The target is a DUF309 domain-containing protein from Planctomycetota.

Target sequence: MAENTRWRHALDLFNSGYAWEAHEAWESFWNALGRTTPEAQFVQGLIHLAAAGVKIREGKPQGVSRHTKRARELLGDLTAANPGGALGLAPESVSAVLAELEKSTPECWHTSRTPVVRVLDAPLRLAE

Starting minibinder sequence: QSPYYFTEEYPVPGIKFLIDILKDAYNAGRISKKRYRSLVKKEAKRRAKYAAKYGLPKAARKVIKYAEKELKKVA

Here is the predicted structure of the unmutated complex.
């Protein structure tokens, strides 16, 4: 995964504020895995991170809460248990994004349909 | 901005990018030809629906046309 150009591009989309686009890319990866494996579960967790970002832009607090909770459930165990299950991401970067979402409140949100607005400061990073 | 960007190539990801993820899995033998074709149709319909919803009917038609071209390659 770390050397996959399209995987890296999906990470860049997320980090640049293209949460919807990252969501779609990760859904394609998730469908391509075609299994209930630790890898598929990790990708499903990322999909919920992106969905929470989309809900922030839409100004929908319940959606943010629901997706953030689901992302924590899917990603928390994987980052604690096995680095191989993180598909080349630095586990601390995943934890940082989750923590930022969990602290996020509607008062701080920038809602916009256009142009693209970054709603999360913490980036997802590849492990080195 | 998704759902705000609905071209086949730009802004990334366009429909080509999404199909290429699926195509890599198909070429590697991880998903069947039938599964690949079904997923391509599903992705194209979803992206075209959003393009049309946001008043971009030309982009919606281009998405469908591109996906149909790709499906012919593996018919």
């Amino acid at each position: 995964m770390a050397e996959n150009t399209r995987w890296r591009h999906a990470l860049d989309l997320f980090n640049s504020g293209y949460a919807w686009e990252a969501h779609e890319a990760w859904e394609s990866f998730w469908n391509a895995l075609g299994r209930t494996t630790p890898e598929a579960q990790f990708v499903q967790g990322l999909i919920h991170l992106a969905a929470a970002g989309v809900k922030i832009r839409e100004g929908k607090p319940q959606g943010v809460s629901r997706h953030t909770k689901r992302a924590r459930e899917l990603l928390g165990d994987l980052t604690a248990a096995n680095p191989g299950g993180a598909l080349g991401l630095a586990p601390e970067s995943v934890s940082a994004v989750l923590a930022e979402l969990e602290k996020s409140t509607p008062e701080c949100w920038h809602t916009s349909r256009t142009p693209v607005v970054r709603v999360l400061d913490a980036p997802l990073r590849l492990a080195e | 901005q998704s759902p705000y960007y609905f071209t086949e190539e730009y802004p990334v990801p366009g429909i080509k990018f999404l199909i290429d993820i699926l195509k890599d899995a198909y070429n590697a033998g991880r998903i069947s030809k039938k599964r690949y074709r079904s997923l391509v149709k599903k992705e194209a319909k979803r992206r075209a629906k959003y393009a049309a919803k946001y008043g971009l009917p030309k982009a919606a038609r281009k998405v469908i046309k591109y996906a149909e071209k790709e499906l012919k390659k593996v018919a």

Every structure and every verdict on binding here comes from computation, not from experiment.

## Round 1: Y4K

Y4K leaves the binder about as likely to bind, by the model. Neither tyrosine nor lysine holds a lasting contact with the target from this loop position, so the new charge has no evident partner. The starting design remains the parent sequence, the best so far and the basis for the next change.

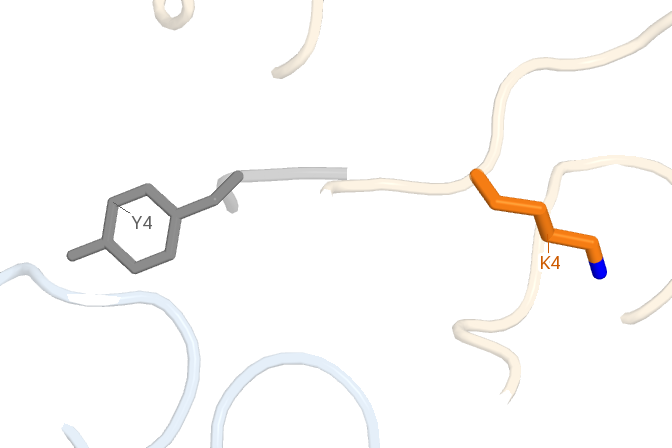
Y4K, with the old binder overlaid on the new pose and no target residue near enough to draw; close-ups show old side chains in gray, new ones in orange and target residues in blue. Only one of the repeated predictions is pictured each time, with dashes for its possible hydrogen bonds; the description keeps to bonds found in a majority of the models.

## Round 2: G14Y

With G14Y, the model finds binding far more likely. Gly14, in the binder's second helix, has no side chain to offer. Tyrosine lies against target Glu21 and Glu24, hydrogen bonding to Glu24 and to the backbone of Glu21.

Elsewhere, the backbone of binder Tyr5 gains a hydrogen bond to target Glu21, and binder Phe6 meets target Leu13 and Tyr18. The new ring probably fills unused space while its hydroxyl suits the polar surroundings. G14Y enters the parent sequence.

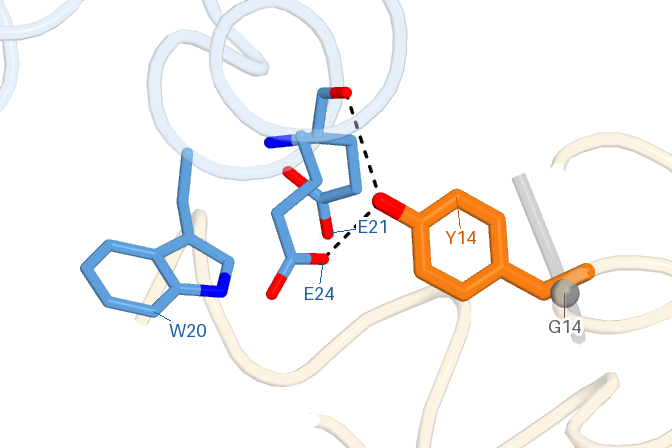
G14Y beside target Trp20, Glu21 and Glu24.

## Round 3: Y50R

Y50R makes little difference to the predicted chance of binding and is not kept. In the third helix, arginine rests against target Trp20 as tyrosine does, plausibly because both offer a flat group to the indole ring. Binder Tyr5 and Phe6 lose their backbone hydrogen bonds to target Glu21 without evident cost.

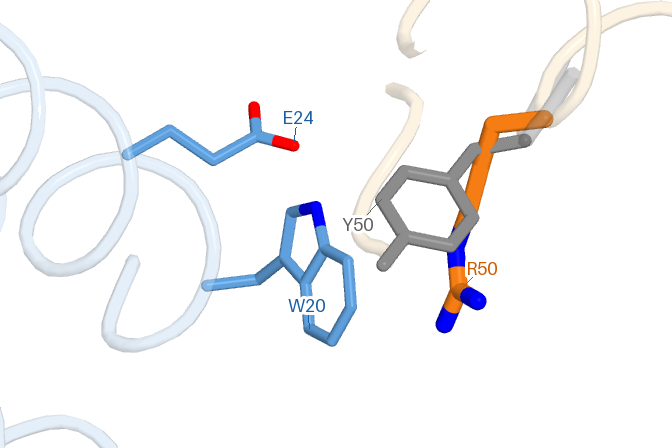
Y50R with target Trp20 and Glu24.

## Round 4: D24H

D24H makes the design far less likely to bind, by the model, and is dropped. Asp24, in the binder's second helix, forms a salt bridge with target Arg6. Histidine still touches that arginine and hydrogen bonds to it, but lacks the negative charge, a likely reason for the decline. Binder Phe6 also leaves target Tyr18, and binder Tyr14 loses its hydrogen bond to target Glu24.

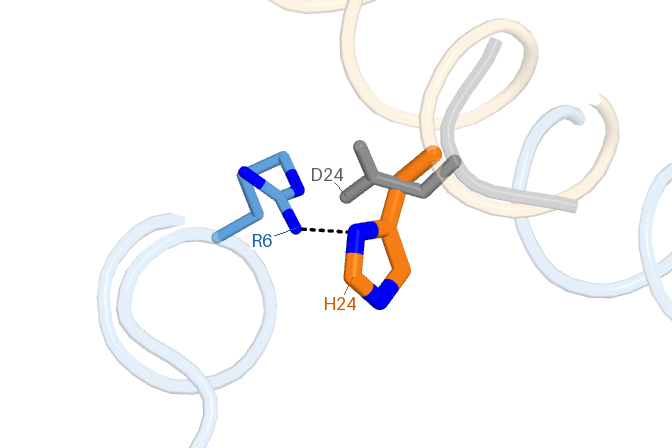
D24H next to target Arg6.

## Round 5: D24E

After D24E, modelled binding is about as likely as before. Glutamate preserves the salt bridge to target Arg6, although binder Asp20 loses its own and the third helix gains polar contacts. Taken with D24H, this suggests that charge matters more here than side-chain length. The parent sequence keeps Asp24.

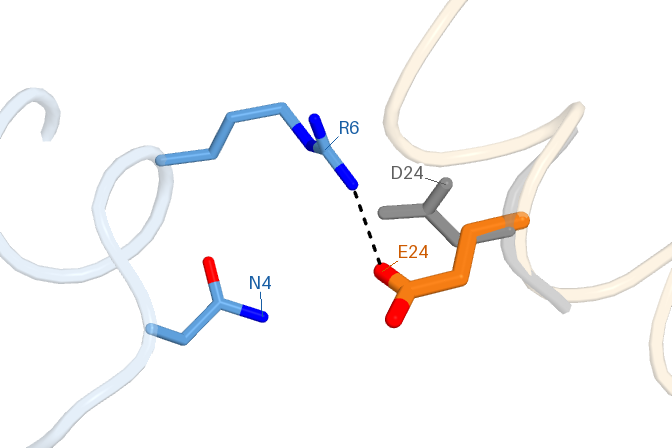
D24E with target Asn4 and Arg6.

## Round 6: P3K

The model rates P3K neither more nor less likely to bind. Binder Pro3, in a loop, only grazes target Glu21, whereas lysine forms a salt bridge with target Glu58. The backbone hydrogen bonds from binder Tyr5 and Phe6 to target Glu21 disappear, and the change is set aside.

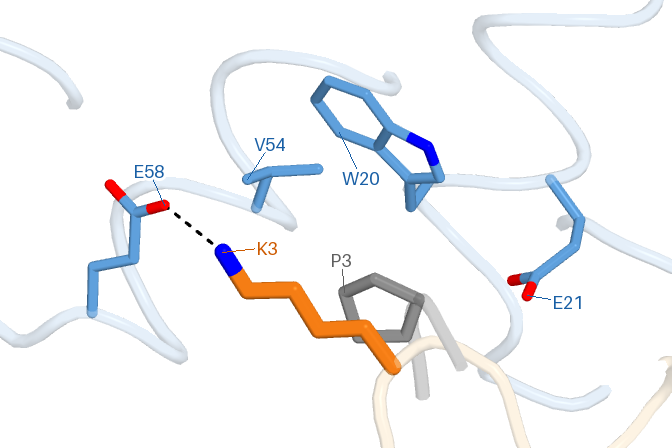
P3K among target Trp20, Glu21, Val54 and Glu58.

## Round 7: L39I

Binding becomes far less likely with L39I, according to the model. Both side chains reach target Asn31 from the third helix, but the binder settles differently. Its Tyr5 gains contacts, while its Phe6 leaves target Leu13 and Tyr18 and its Tyr14 loses the bond to the target's Glu21 backbone. Isoleucine branches closer to the backbone, which may disturb how the helix fits. The binder keeps Leu39.

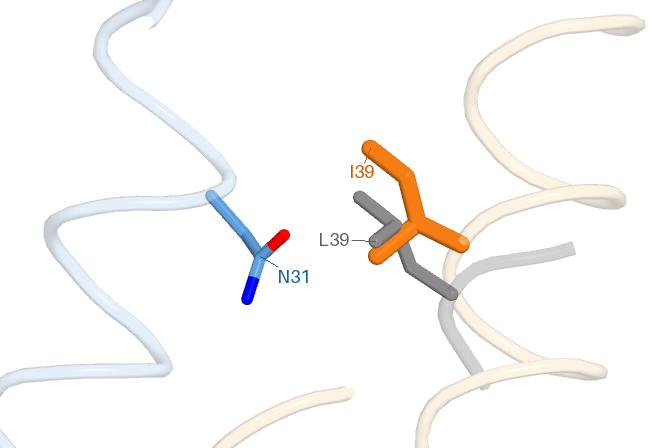
L39I beside target Asn31.

## Round 8: V63A

V63A yields a design that is more likely to bind, by the model. Neither residue makes sustained contact with the target from this site in the fourth helix, though binder Arg46 gains a salt bridge to target Glu24. A smaller side chain might let the helices adjust, but the contacts do not establish a cause. V63A joins G14Y in the parent sequence.

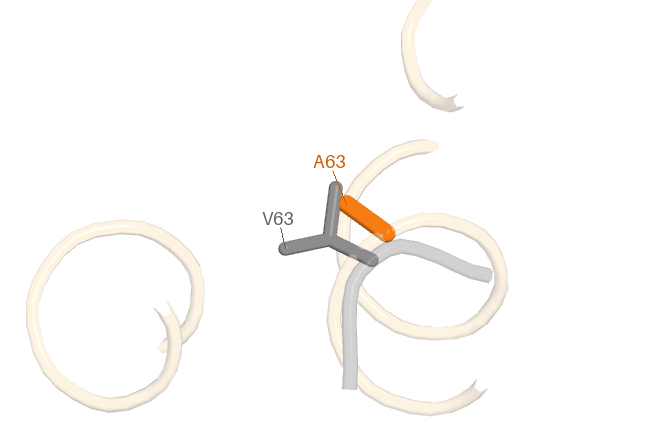
V63A, with no target residue near enough to draw.

## Round 9: Y50R

On the updated parent sequence, Y50R leaves the predicted likelihood of binding about level. Binder Tyr50 now touches target Trp20 and Glu24 and hydrogen bonds to the latter. Arginine retains only the Trp20 contact, suggesting that this hydrogen bond is dispensable. Tyrosine stays.

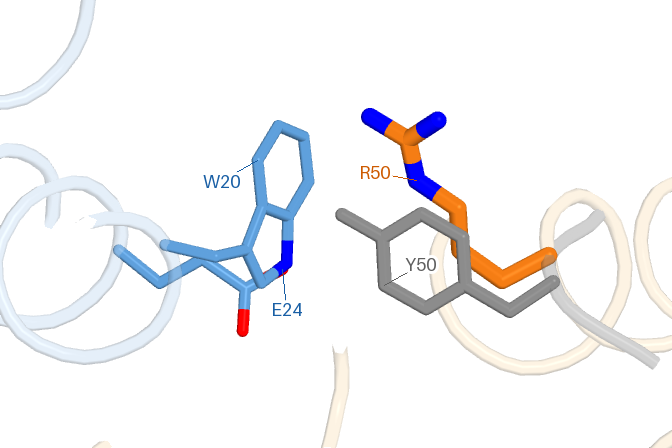
Y50R near target Trp20 and Glu24.

## Round 10: P3K

P3K, now alongside V63A, is about as likely to bind as the parent sequence in the model. Lysine again trades a glancing contact with target Glu21 for a salt bridge to target Glu58, this time without losses elsewhere. The ion pair may add little because water competes for both charges. The change is not adopted.

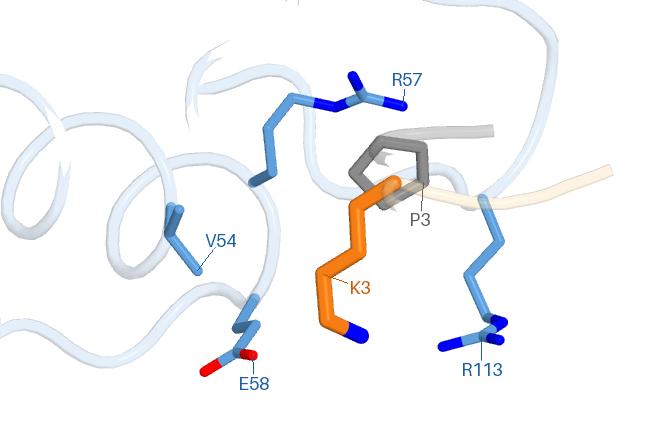
P3K with target Val54, Arg57, Glu58 and Arg113.

## Round 11: F6L

F6L scarcely moves the computed chance of binding. In the first helix, leucine preserves phenylalanine's contact and backbone hydrogen bond with target Glu21, but leans on target Tyr18 instead of Leu13. An aromatic ring appears unnecessary when another hydrophobic group replaces it. The parent sequence retains Phe6.

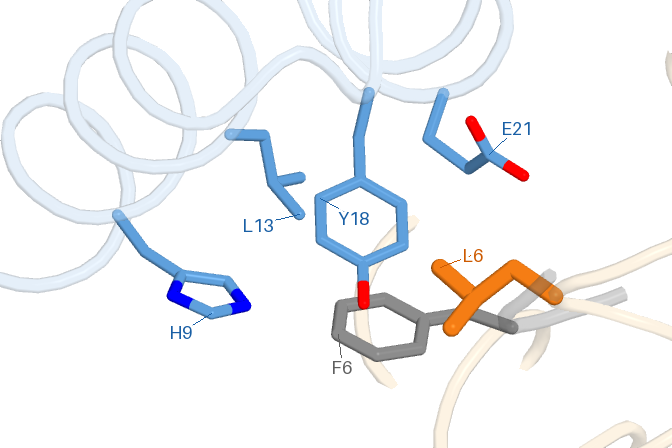
F6L among target His9, Leu13, Tyr18 and Glu21.

## Round 12: F17S

By the model, F17S is far less likely to bind. From the second helix, binder Phe17 nestles among target Arg6, His9, Leu13 and Ala25. With serine, no reliable bound arrangement emerges, so its contacts cannot be read. A small polar side chain presumably cannot cover the surface that the ring occupies, and phenylalanine stays.

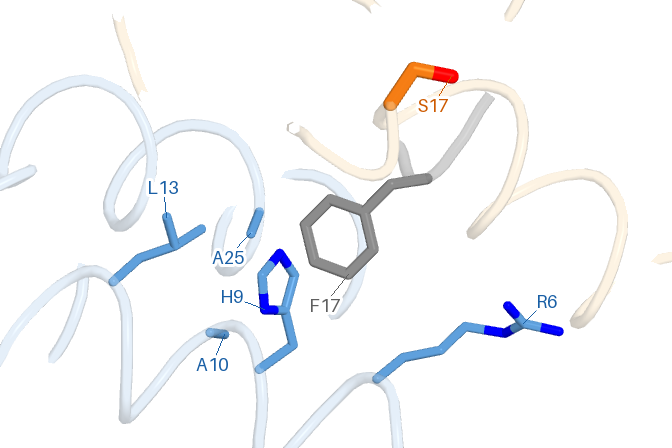
F17S, with the variant overlaid on the earlier design's pose, near target Arg6, His9, Ala10, Leu13 and Ala25.

## Round 13: Q1W

Predicted binding is no more or less likely with Q1W. Gln1, at the binder's N terminus, just brushes target Arg113 and Pro115, while tryptophan lies against target Val54, Arg57 and Arg113. Extra contact from a potentially mobile chain end may be worth little. The change is not carried forward.

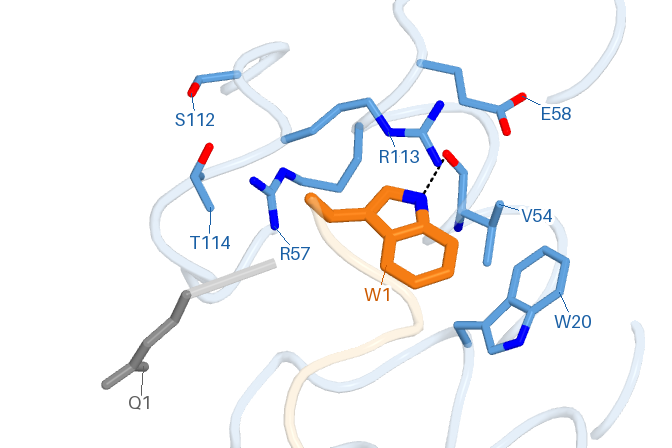
Q1W, with the old binder overlaid on the new pose, near target residues including Val54, Arg57 and Arg113.

## Round 14: L18M

L18M leaves the design much less likely to bind in the model. Binder Leu18, in the second helix, sits against target Glu24 and Ala25, and its backbone hydrogen bonds to target Ser28. Methionine keeps the packing but loses that bond. Leucine's branched shape may seat the helix better than a flexible, unbranched chain does, and leucine is retained.

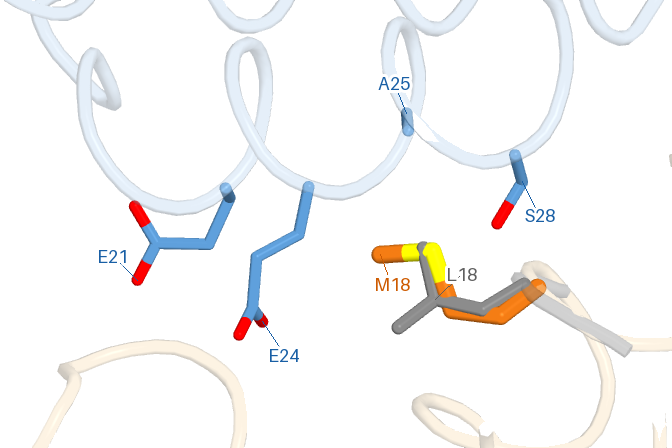
L18M with target Glu21, Glu24, Ala25 and Ser28.

## Round 15: Q1E

With Q1E, the modelled likelihood of binding holds steady. The terminal residue's faint contacts move from target Arg113 and Pro115 to Arg113 and Thr114. No salt bridge forms despite the nearby arginine, and the parent sequence keeps glutamine.

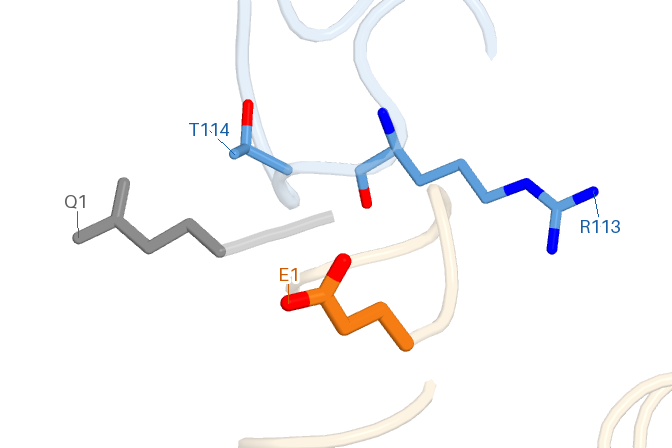
Q1E, with the old binder overlaid on the new pose, beside target Arg113 and Thr114.

## Round 16: Y14N

The model judges Y14N less likely to bind. Asparagine keeps none of the tyrosine's contacts with target Glu21 and Glu24. The binder also shifts, and its Tyr5 leaves target Tyr18. Although asparagine can form hydrogen bonds, it probably lacks the reach and packing surface needed here. Binder Tyr14 stays.

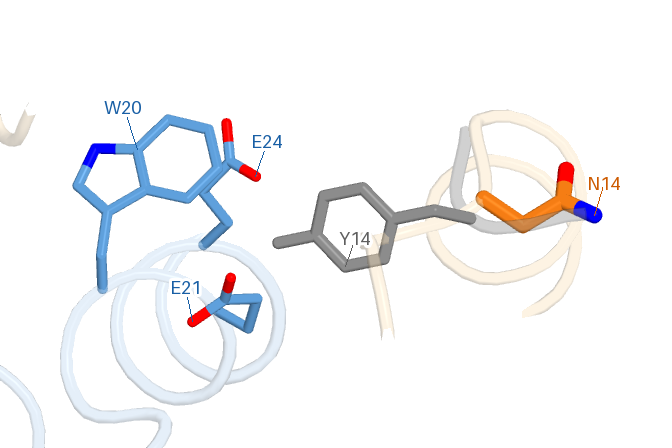
Y14N near target Trp20, Glu21 and Glu24.

## Round 17: Y4F

Y4F has essentially no effect on how likely binding is, by the model. In this parent sequence, the loop residue Tyr4 rests on target Trp20, and phenylalanine does the same. The hydroxyl seems to contribute little, and the change is not kept.

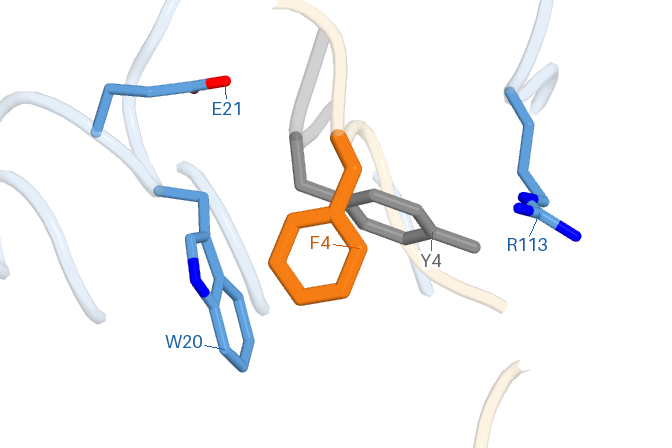
Y4F with target Trp20, Glu21 and Arg113.

## What the target asks of a binder

The best design carries G14Y/V63A. By the model, it is far more likely to bind than the starting design, and its interface is predicted with confidence.

Final sequence: QSPYYFTEEYPVPYIKFLIDILKDAYNAGRISKKRYRSLVKKEAKRRAKYAAKYGLPKAARKAIKYAEKELKKVA

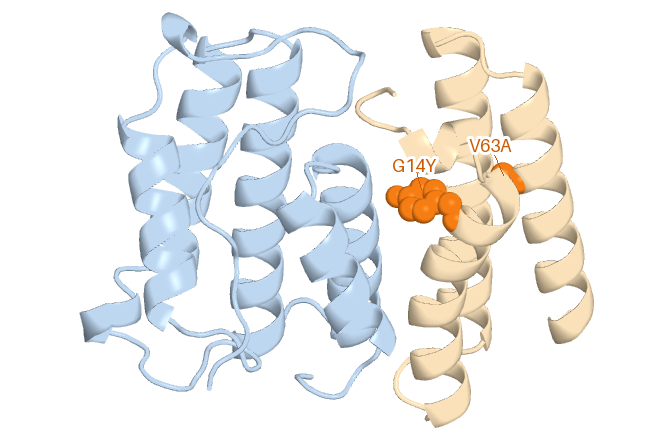
The final complex, with the target in pale blue, the binder in pale orange and the side chains changed by G14Y/V63A as orange spheres.

The predictions favor an interface built around the binder's second helix. Position 14 calls for tyrosine's reach and hydrogen bonding toward target Glu21 and Glu24. Position 17 suits a large hydrophobic ring, position 18 prefers leucine to methionine, and position 24 calls for aspartate or glutamate opposite target Arg6.

In the third helix, the predictions favor binder Leu39 against target Asn31, with either tyrosine or arginine at position 50 against target Trp20. Binder Arg46 and Arg47 pair with target Glu24, and binder Ile21 adds packing from the second helix, though none of these is tested by a change. Away from the interface, alanine is favored over valine at binder position 63.

The changes to avoid, by the model, are short side chains at binder positions 14 and 17 and loss of the negative charge at 24. Even conservative swaps deserve caution, as L18M and L39I show. Binder positions 1, 3, 4 and 6 tolerate the substitutions tried, but new contacts there bring no clear predicted gain.